The target is the ribonuclease VapC from Hyphomicrobiales, possibly a single domain of it: MAYLLDVSVVIALIDRTHIGHDAANLWFADARPRGWATCPIVENGVVRIMSQSSYPNAQASPAVVAAALQQLCRLPAHEFWPDGLSLTSSTLFDLQALSSAHHVTDMYLLGLAAAHDGKLATFDRRLRTEAVQNGPQHIEIIA

The starting binder is a nanobody (VHH): QVQLQESGGGLVQPGGSLRLSCAASGTIFSINDVGWYRQAPGKERELVASINIYDITLYAESVEGRFTISRDNVKNTLYLQMNSLKPEDTAMYYCRDFTTSSWGQGTQVTVSS

In silico complex, binder last:
């Protein structure tokens, strides 16, 4: 099944100077043939974050980042997944389990991966999975 | 042992063009992350452009649209095409192989009228 890449994993693949670059590349070489995906939230986040003046690594203009992302998405086995879930109406989400504003996007992405019978690929070992039905089964931690 | 040799620098007028080359031995550019840095007098070395193993390129904002990084896998050579050169592009330019943490000795680019 396919892997939805979170924002930090995509950034690490694009940005050679990112501390996670080598780990992301090693993981992606093995995982990519099984299928991998981006979604609007992830693509928007990559372009926005890497183009901020505060981005500490290979900062670039939005146009340059978008072109790099386009190059990445042309690699084999890529799928684009629309943000087709409603946070407020899907039965995949347990909204009472949300404890922090910081985690809302991660929880949504995990739910999107679950809806596609796939896994969210992330560096974040602390990602909370309890707000998504069967959440632990849909996460892939990149070491 | 890895050896990186830059060439193609020189003196050029504003608005002019130069093409830098970096020939490599002891490493294989086609399977490595590689790039160009520059250092102006009194300043820190800064990344100008990079190309990774997937051929994804990134450029510093100051050179976007004017510089193009590329490589020739047959010749094991990295290039930097520099167009519309400005006085602020004056610097020593260095080739880097990130995978082996190797640097070249540099080639001087001077843009002045």

The site is mostly helical. It combines hydrophobic target residues, including Ile14, Phe28, Met50, Val64, Ala68, Leu72 and Leu75, with polar ones such as Arg16, His21, Ser61 and Gln71. Numbering runs sequentially along each chain and follows no antibody scheme. All structures and binding changes here come from computer prediction, with nothing measured in the lab. Each mutant is built on the current lead, the best binder up to that point.

## Position 52: threonine

The first mutant has threonine in place of Asn52, a CDR2 residue that hydrogen-bonds to the backbone of target Leu13. Predicted affinity is much higher, and this becomes the current lead. Thr52 only grazes target Leu13, Ile14 and His21, while binder Ile56 gains contact with Ile14 and binder Phe98 loses a backbone hydrogen bond to target Arg16. The smaller side chain may let CDR2 settle closer to the hydrophobic surface.

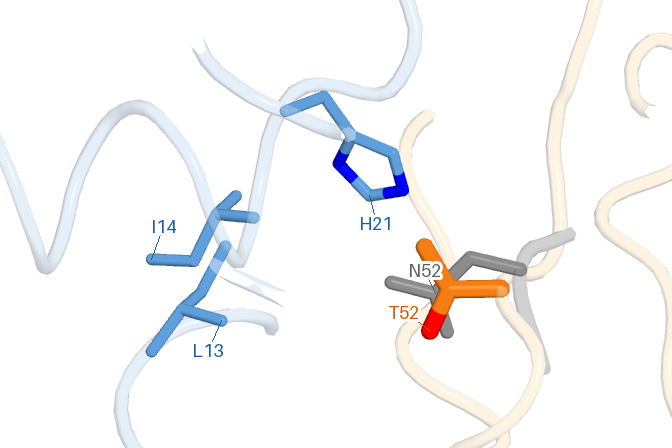
Threonine (orange) in place of Asn52 (gray), with target Leu13, Ile14 and His21 (blue). Only one of the repeated predictions is pictured each time, with dashes for its possible hydrogen bonds; the text follows the consensus of the predictions, so the two can differ.

## Position 59: tryptophan

Tryptophan goes in place of Tyr59, which lightly brushes target Ala60 and Val64 from CDR2. The mutant comes out behind in the prediction, so tyrosine stays. The larger ring does rest against Val64, and the contacts leave the decline unexplained.

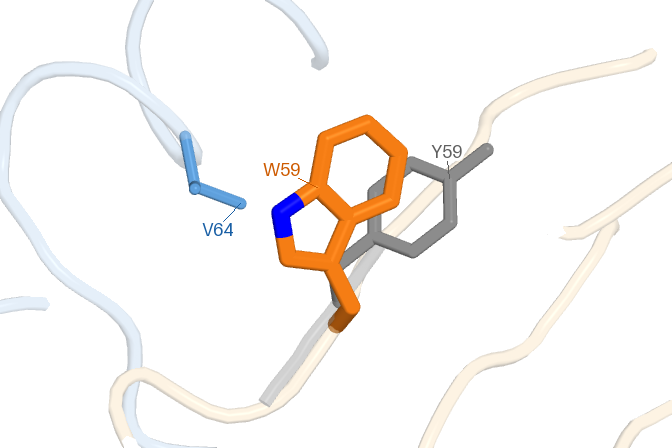
Tryptophan in place of Tyr59, beside target Val64.

## Position 52: isoleucine

This mutant puts isoleucine in place of Thr52, which skims target Leu13, Ile14 and His21. The replacement is predicted to be very damaging and is dropped. No reliable bound arrangement emerges. Since both asparagine and isoleucine trail the smaller threonine, space here is probably tight.

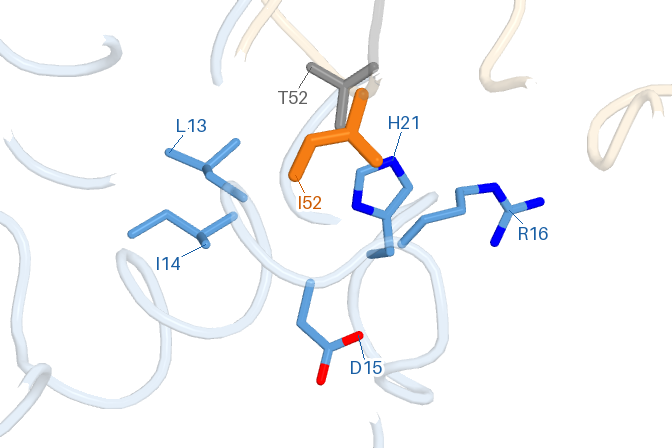
Isoleucine in place of Thr52, overlaid on the earlier pose near target Leu13, Ile14 and His21.

## Position 33: threonine

In CDR1, threonine goes in place of Asp33, which lies against target Arg16, forms a salt bridge with it and hydrogen-bonds to target His21. Predicted affinity is far lower, and aspartate is kept. The binder can no longer be placed with confidence. The carboxylate's pairing with Arg16 likely outweighs any repulsion from nearby target Asp22.

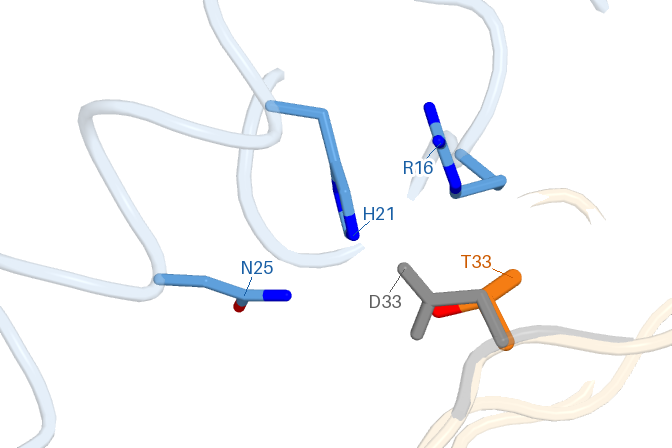
Threonine in place of Asp33, overlaid on the earlier pose with target Arg16, His21 and Asn25.

## Position 98: tryptophan

In CDR3, tryptophan goes in place of Phe98, whose ring lies against target Arg16. This mutant comes out ahead in the prediction and becomes the current lead. Trp98 keeps the same partner, and its broader, electron-rich ring plausibly offers a better face to the positively charged arginine.

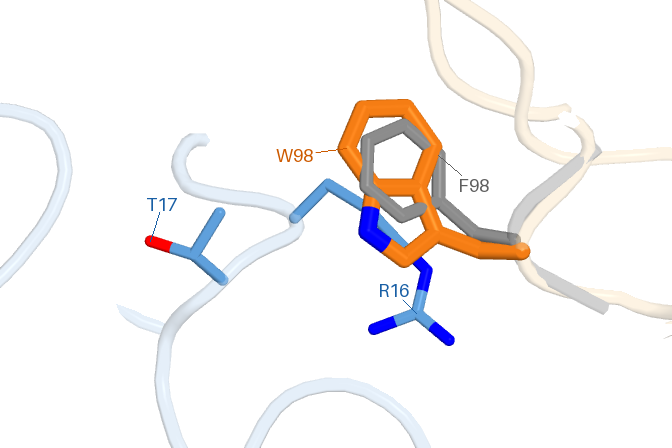
Tryptophan in place of Phe98, with target Arg16 and Thr17.

## Positions 33 and 59: glycine and threonine

Glycine in place of Asp33 comes with threonine in place of Tyr59. The aspartate engages target Arg16 and His21, and the tyrosine now rests on target Val64. The pair is predicted to be severely damaging, and neither is retained. The model finds no convincing complex. Losing the salt bridge is a likely cause, though the two effects cannot be separated.

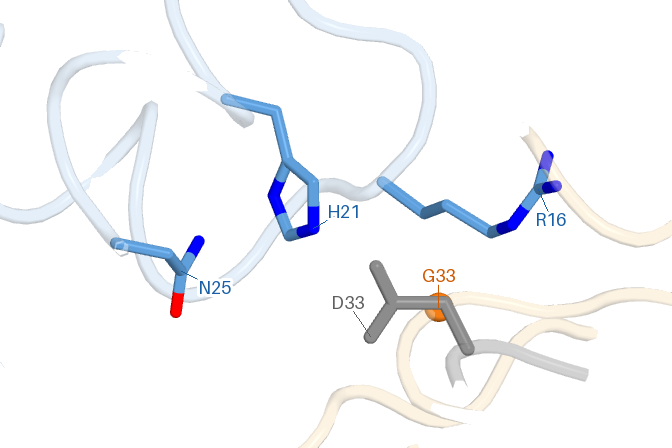
Glycine in place of Asp33, with target Arg16, His21 and Asn25.

## Position 33: histidine

Here histidine stands in place of Asp33, the partner of target Arg16 and His21. The mutant falls far behind in the prediction and is set aside. The binder shifts, His33 finds no stable partner, and binder Leu58 leaves target Met50, Ala60 and Val64. A negative charge at position 33 appears to help anchor the whole pose.

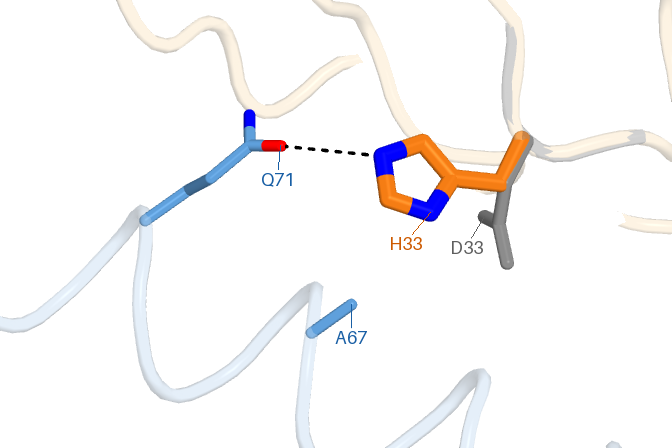
Histidine in place of Asp33, with the old binder overlaid on the new pose near target Ala67 and Gln71.

## Positions 54 and 59: two leucines

This mutant carries leucine in place of Tyr54, which contacts target Phe28 and Leu75, and leucine in place of Tyr59, which contacts target Val64. Predicted affinity is much lower, so both tyrosines remain. The binding geometry becomes uncertain. Leucine may be a poor substitute for a flat ring at either position or at both.

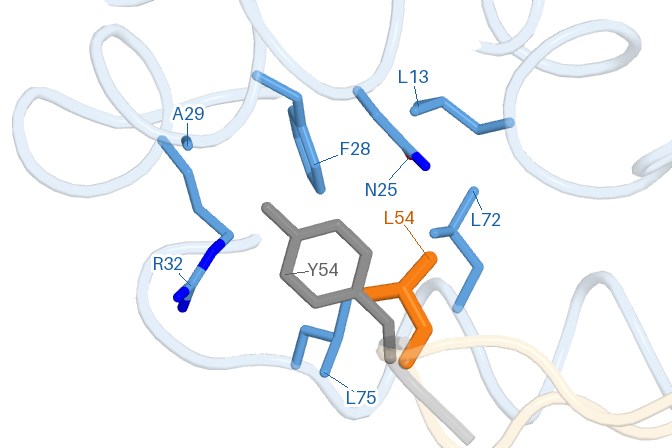
Leucine in place of Tyr54, overlaid on the earlier pose near target Phe28, Leu72 and Leu75.

## Position 54: methionine

Methionine in place of Tyr54 alters only the CDR2 residue lying against target Phe28 and Leu75. The prediction puts this mutant far behind the current lead, which stands. Met54 reaches Leu75 but not Phe28, and binder Leu58 loses target Ala60 and Val64. This suggests that contact between the two aromatic rings matters.

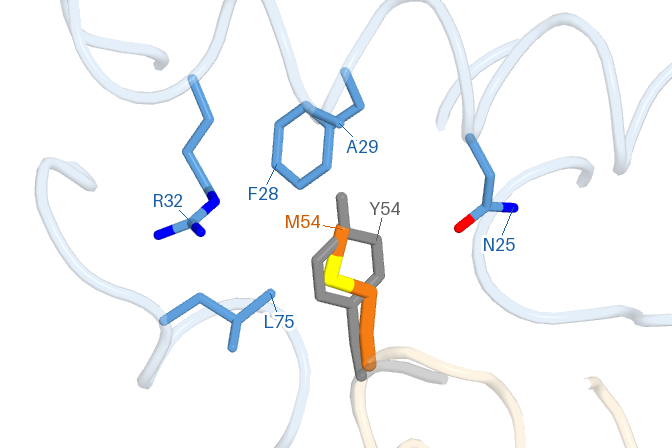
Methionine in place of Tyr54, with target Phe28, Arg32 and Leu75.

## Positions 58 and 59: isoleucine and asparagine

Isoleucine goes in place of Leu58, which touches target Met50, Ala60 and Val64, and asparagine in place of Tyr59, which shares Val64. Predicted affinity is lower, and the pair is dropped. Ile58 meets target Ala68 instead, while Asn59 scarcely reaches Ala60 and Val64. Binder Leu47 gains contact with target Ala58, and binder Glu61 a hydrogen bond to target Gln59, but these apparently do not offset the lost packing.

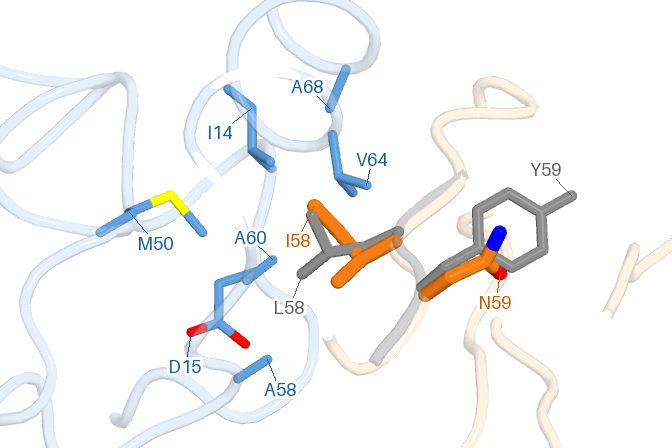
Isoleucine in place of Leu58 and asparagine in place of Tyr59, with target Met50, Ala60, Val64 and Ala68.

## Position 52: isoleucine alongside Trp98

Isoleucine in place of Thr52 returns, now in the lead carrying Trp98, where the threonine sits against target His21. It is again predicted to be highly damaging, and threonine stays. Once more there is no dependable pose, consistent with crowding.

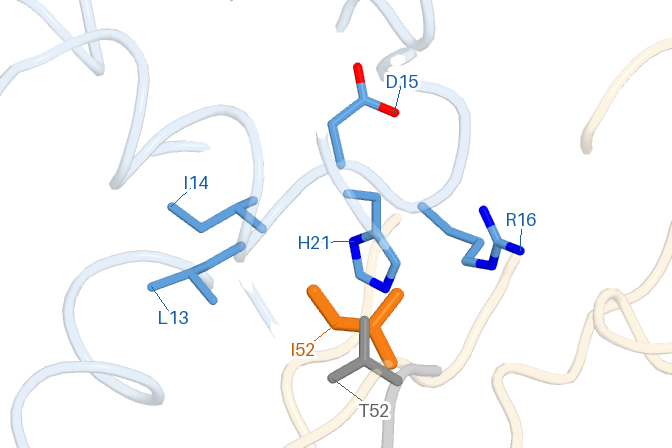
Isoleucine in place of Thr52, overlaid on the earlier pose with target Leu13, Arg16 and His21.

## Positions 31 and 34: glutamate and leucine

Glutamate in place of Ile31 and leucine in place of Val34 change two CDR1 residues with no lasting target contact. Together they are predicted to be advantageous, and both enter the current lead. Neither new residue engages the target, but binder Leu58 trades target Ala60 and Val64 for Asp15 and Ala68. An indirect effect on loop shape is possible, and neither replacement can be credited alone.

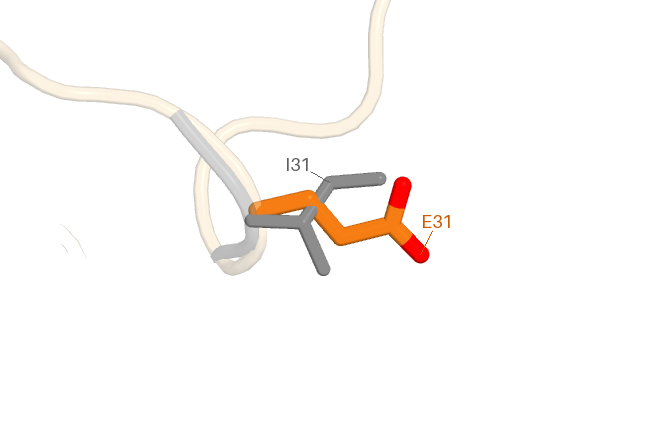
Glutamate in place of Ile31, with no target residue near enough to draw.

## Position 56: histidine

Histidine goes in place of Ile56, a CDR2 residue nestled among target Ile14, Ala68, Gln71 and Leu72. The mutant comes out far behind in the prediction and is discarded. No trustworthy pose is found, probably because a polar ring suits this largely hydrophobic patch poorly.

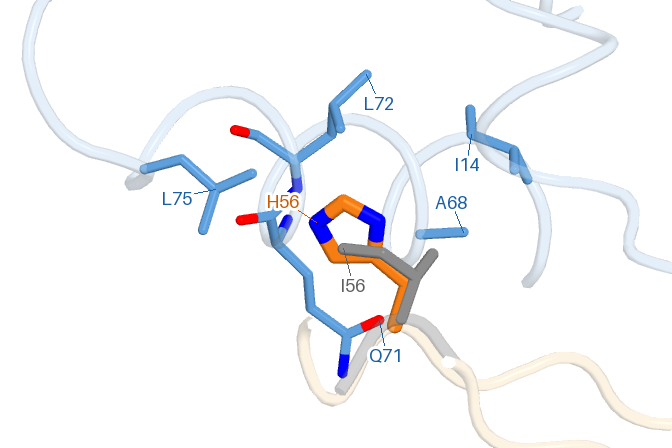
Histidine in place of Ile56, overlaid on the earlier pose with target Ile14, Ala68, Gln71 and Leu72.

## Positions 57 and 58: asparagine and serine

Asparagine in place of Thr57 accompanies serine in place of Leu58. The threonine hydrogen-bonds to target Gln71 through both backbone and side chain, and the leucine contacts target Asp15, Met50 and Ala68. Predicted affinity is sharply lower, leaving the current lead unchanged. The complex cannot be modelled confidently. Lost hydrophobic bulk, disturbed hydrogen bonding or both could be responsible.

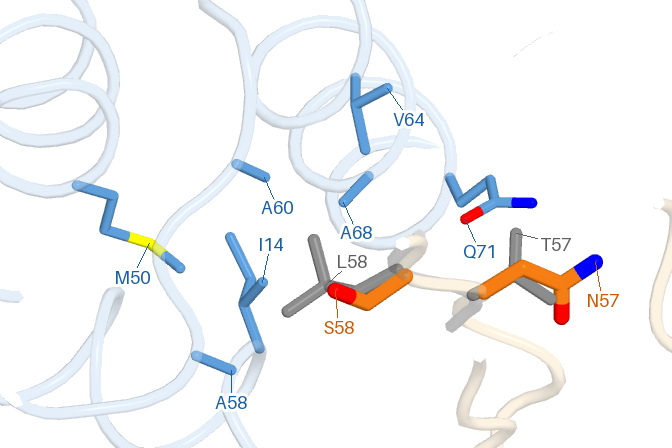
Asparagine in place of Thr57 and serine in place of Leu58, overlaid on the earlier pose near target Met50, Ala68 and Gln71.

## Positions 54 and 57: methionine and valine

This mutant has methionine in place of Tyr54, the partner of target Phe28 and Leu75, and valine in place of Thr57, the partner of target Gln71. The combination is predicted to be very damaging and is not kept. Val57 retains the backbone hydrogen bond but has no hydroxyl for the other, and binder Leu58 loses target Met50. Met54 touches both Phe28 and Leu75 this time, so merely reaching them may not make up for a ring.

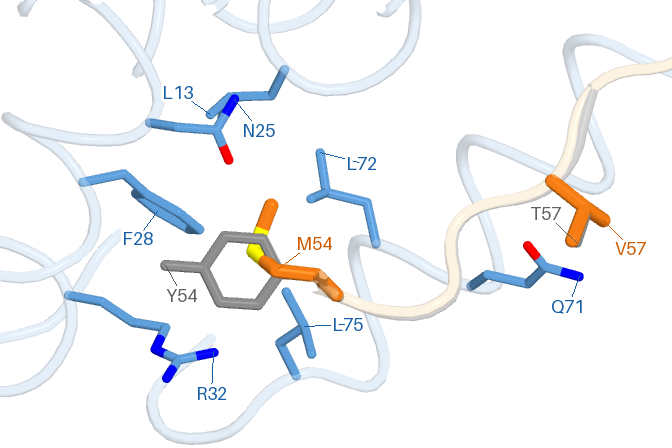
Methionine in place of Tyr54 and valine in place of Thr57, with target Phe28, Gln71 and Leu75.

## Position 59: aspartate

Aspartate goes in place of Tyr59, which now just grazes target Gln59, Ala60 and Val64. Predicted affinity is lower, so tyrosine is retained. Asp59 still brushes Ala60 and Val64. Such faint contacts explain little, though a charge may be unwelcome beside these nonpolar residues.

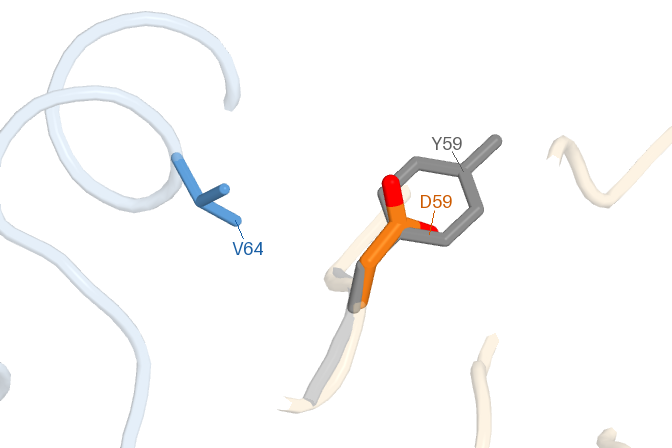
Aspartate in place of Tyr59, beside target Val64.

## Positions 54 and 98: isoleucine and tyrosine

Isoleucine goes in place of Tyr54, which rests on target Phe28 and Leu75, and tyrosine in place of Trp98, which rests on target Arg16. The mutant lands far behind in the prediction and is dropped. Tyr98 keeps Arg16, but Ile54 holds only Phe28, and binder Leu58 exchanges target Asp15 and Ala68 for Val64. Either smaller side chain could contribute by covering less surface.

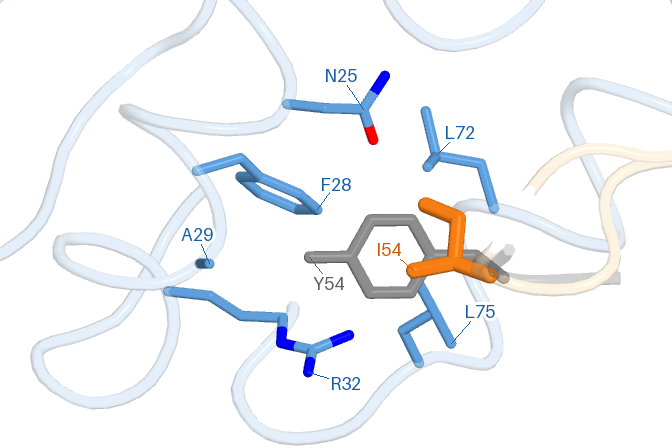
Isoleucine in place of Tyr54, with target Phe28, Leu72 and Leu75.

## The final design and what the target wants

The best design carries glutamate in place of Ile31, leucine in place of Val34, threonine in place of Asn52 and tryptophan in place of Phe98. Its predicted affinity is much higher than that of the starting binder, and its interface is modelled with confidence.

Final sequence: QVQLQESGGGLVQPGGSLRLSCAASGTIFSENDLGWYRQAPGKERELVASITIYDITLYAESVEGRFTISRDNVKNTLYLQMNSLKPEDTAMYYCRDWTTSSWGQGTQVTVSS

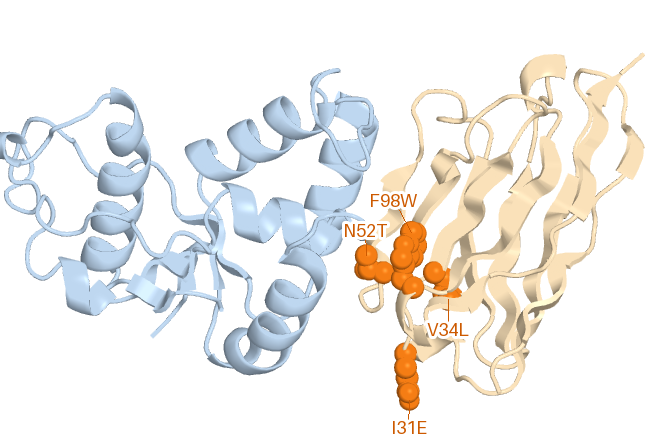
The final complex, with the target pale blue, the binder pale orange and the changed side chains as orange spheres.

The predictions favor a binder that holds target Arg16 with both a carboxylate at position 33 and a broad aromatic ring at 98. In CDR2 they favor compact threonine at 52, tyrosine at 54 against target Phe28 and Leu75, and threonine at 57 bonded to target Gln71. Aliphatic side chains suit the remaining hydrophobic surface, with binder Ile56 on target Ile14, Ala68 and Leu72, and binder Leu58 on target Met50 and Ala68. The binder's framework residues Glu61 and Glu64 also meet target Ser61, though their importance is untested, and its Glu31 and Leu34 are favored as a pair without steady contact.

The predictions argue against removing the charge at binder position 33, enlarging 52, trading the ring at 54 for a nonaromatic chain or putting a polar ring at 56. They also prefer tyrosine at 59 to the alternatives tried, despite its light contact with the target.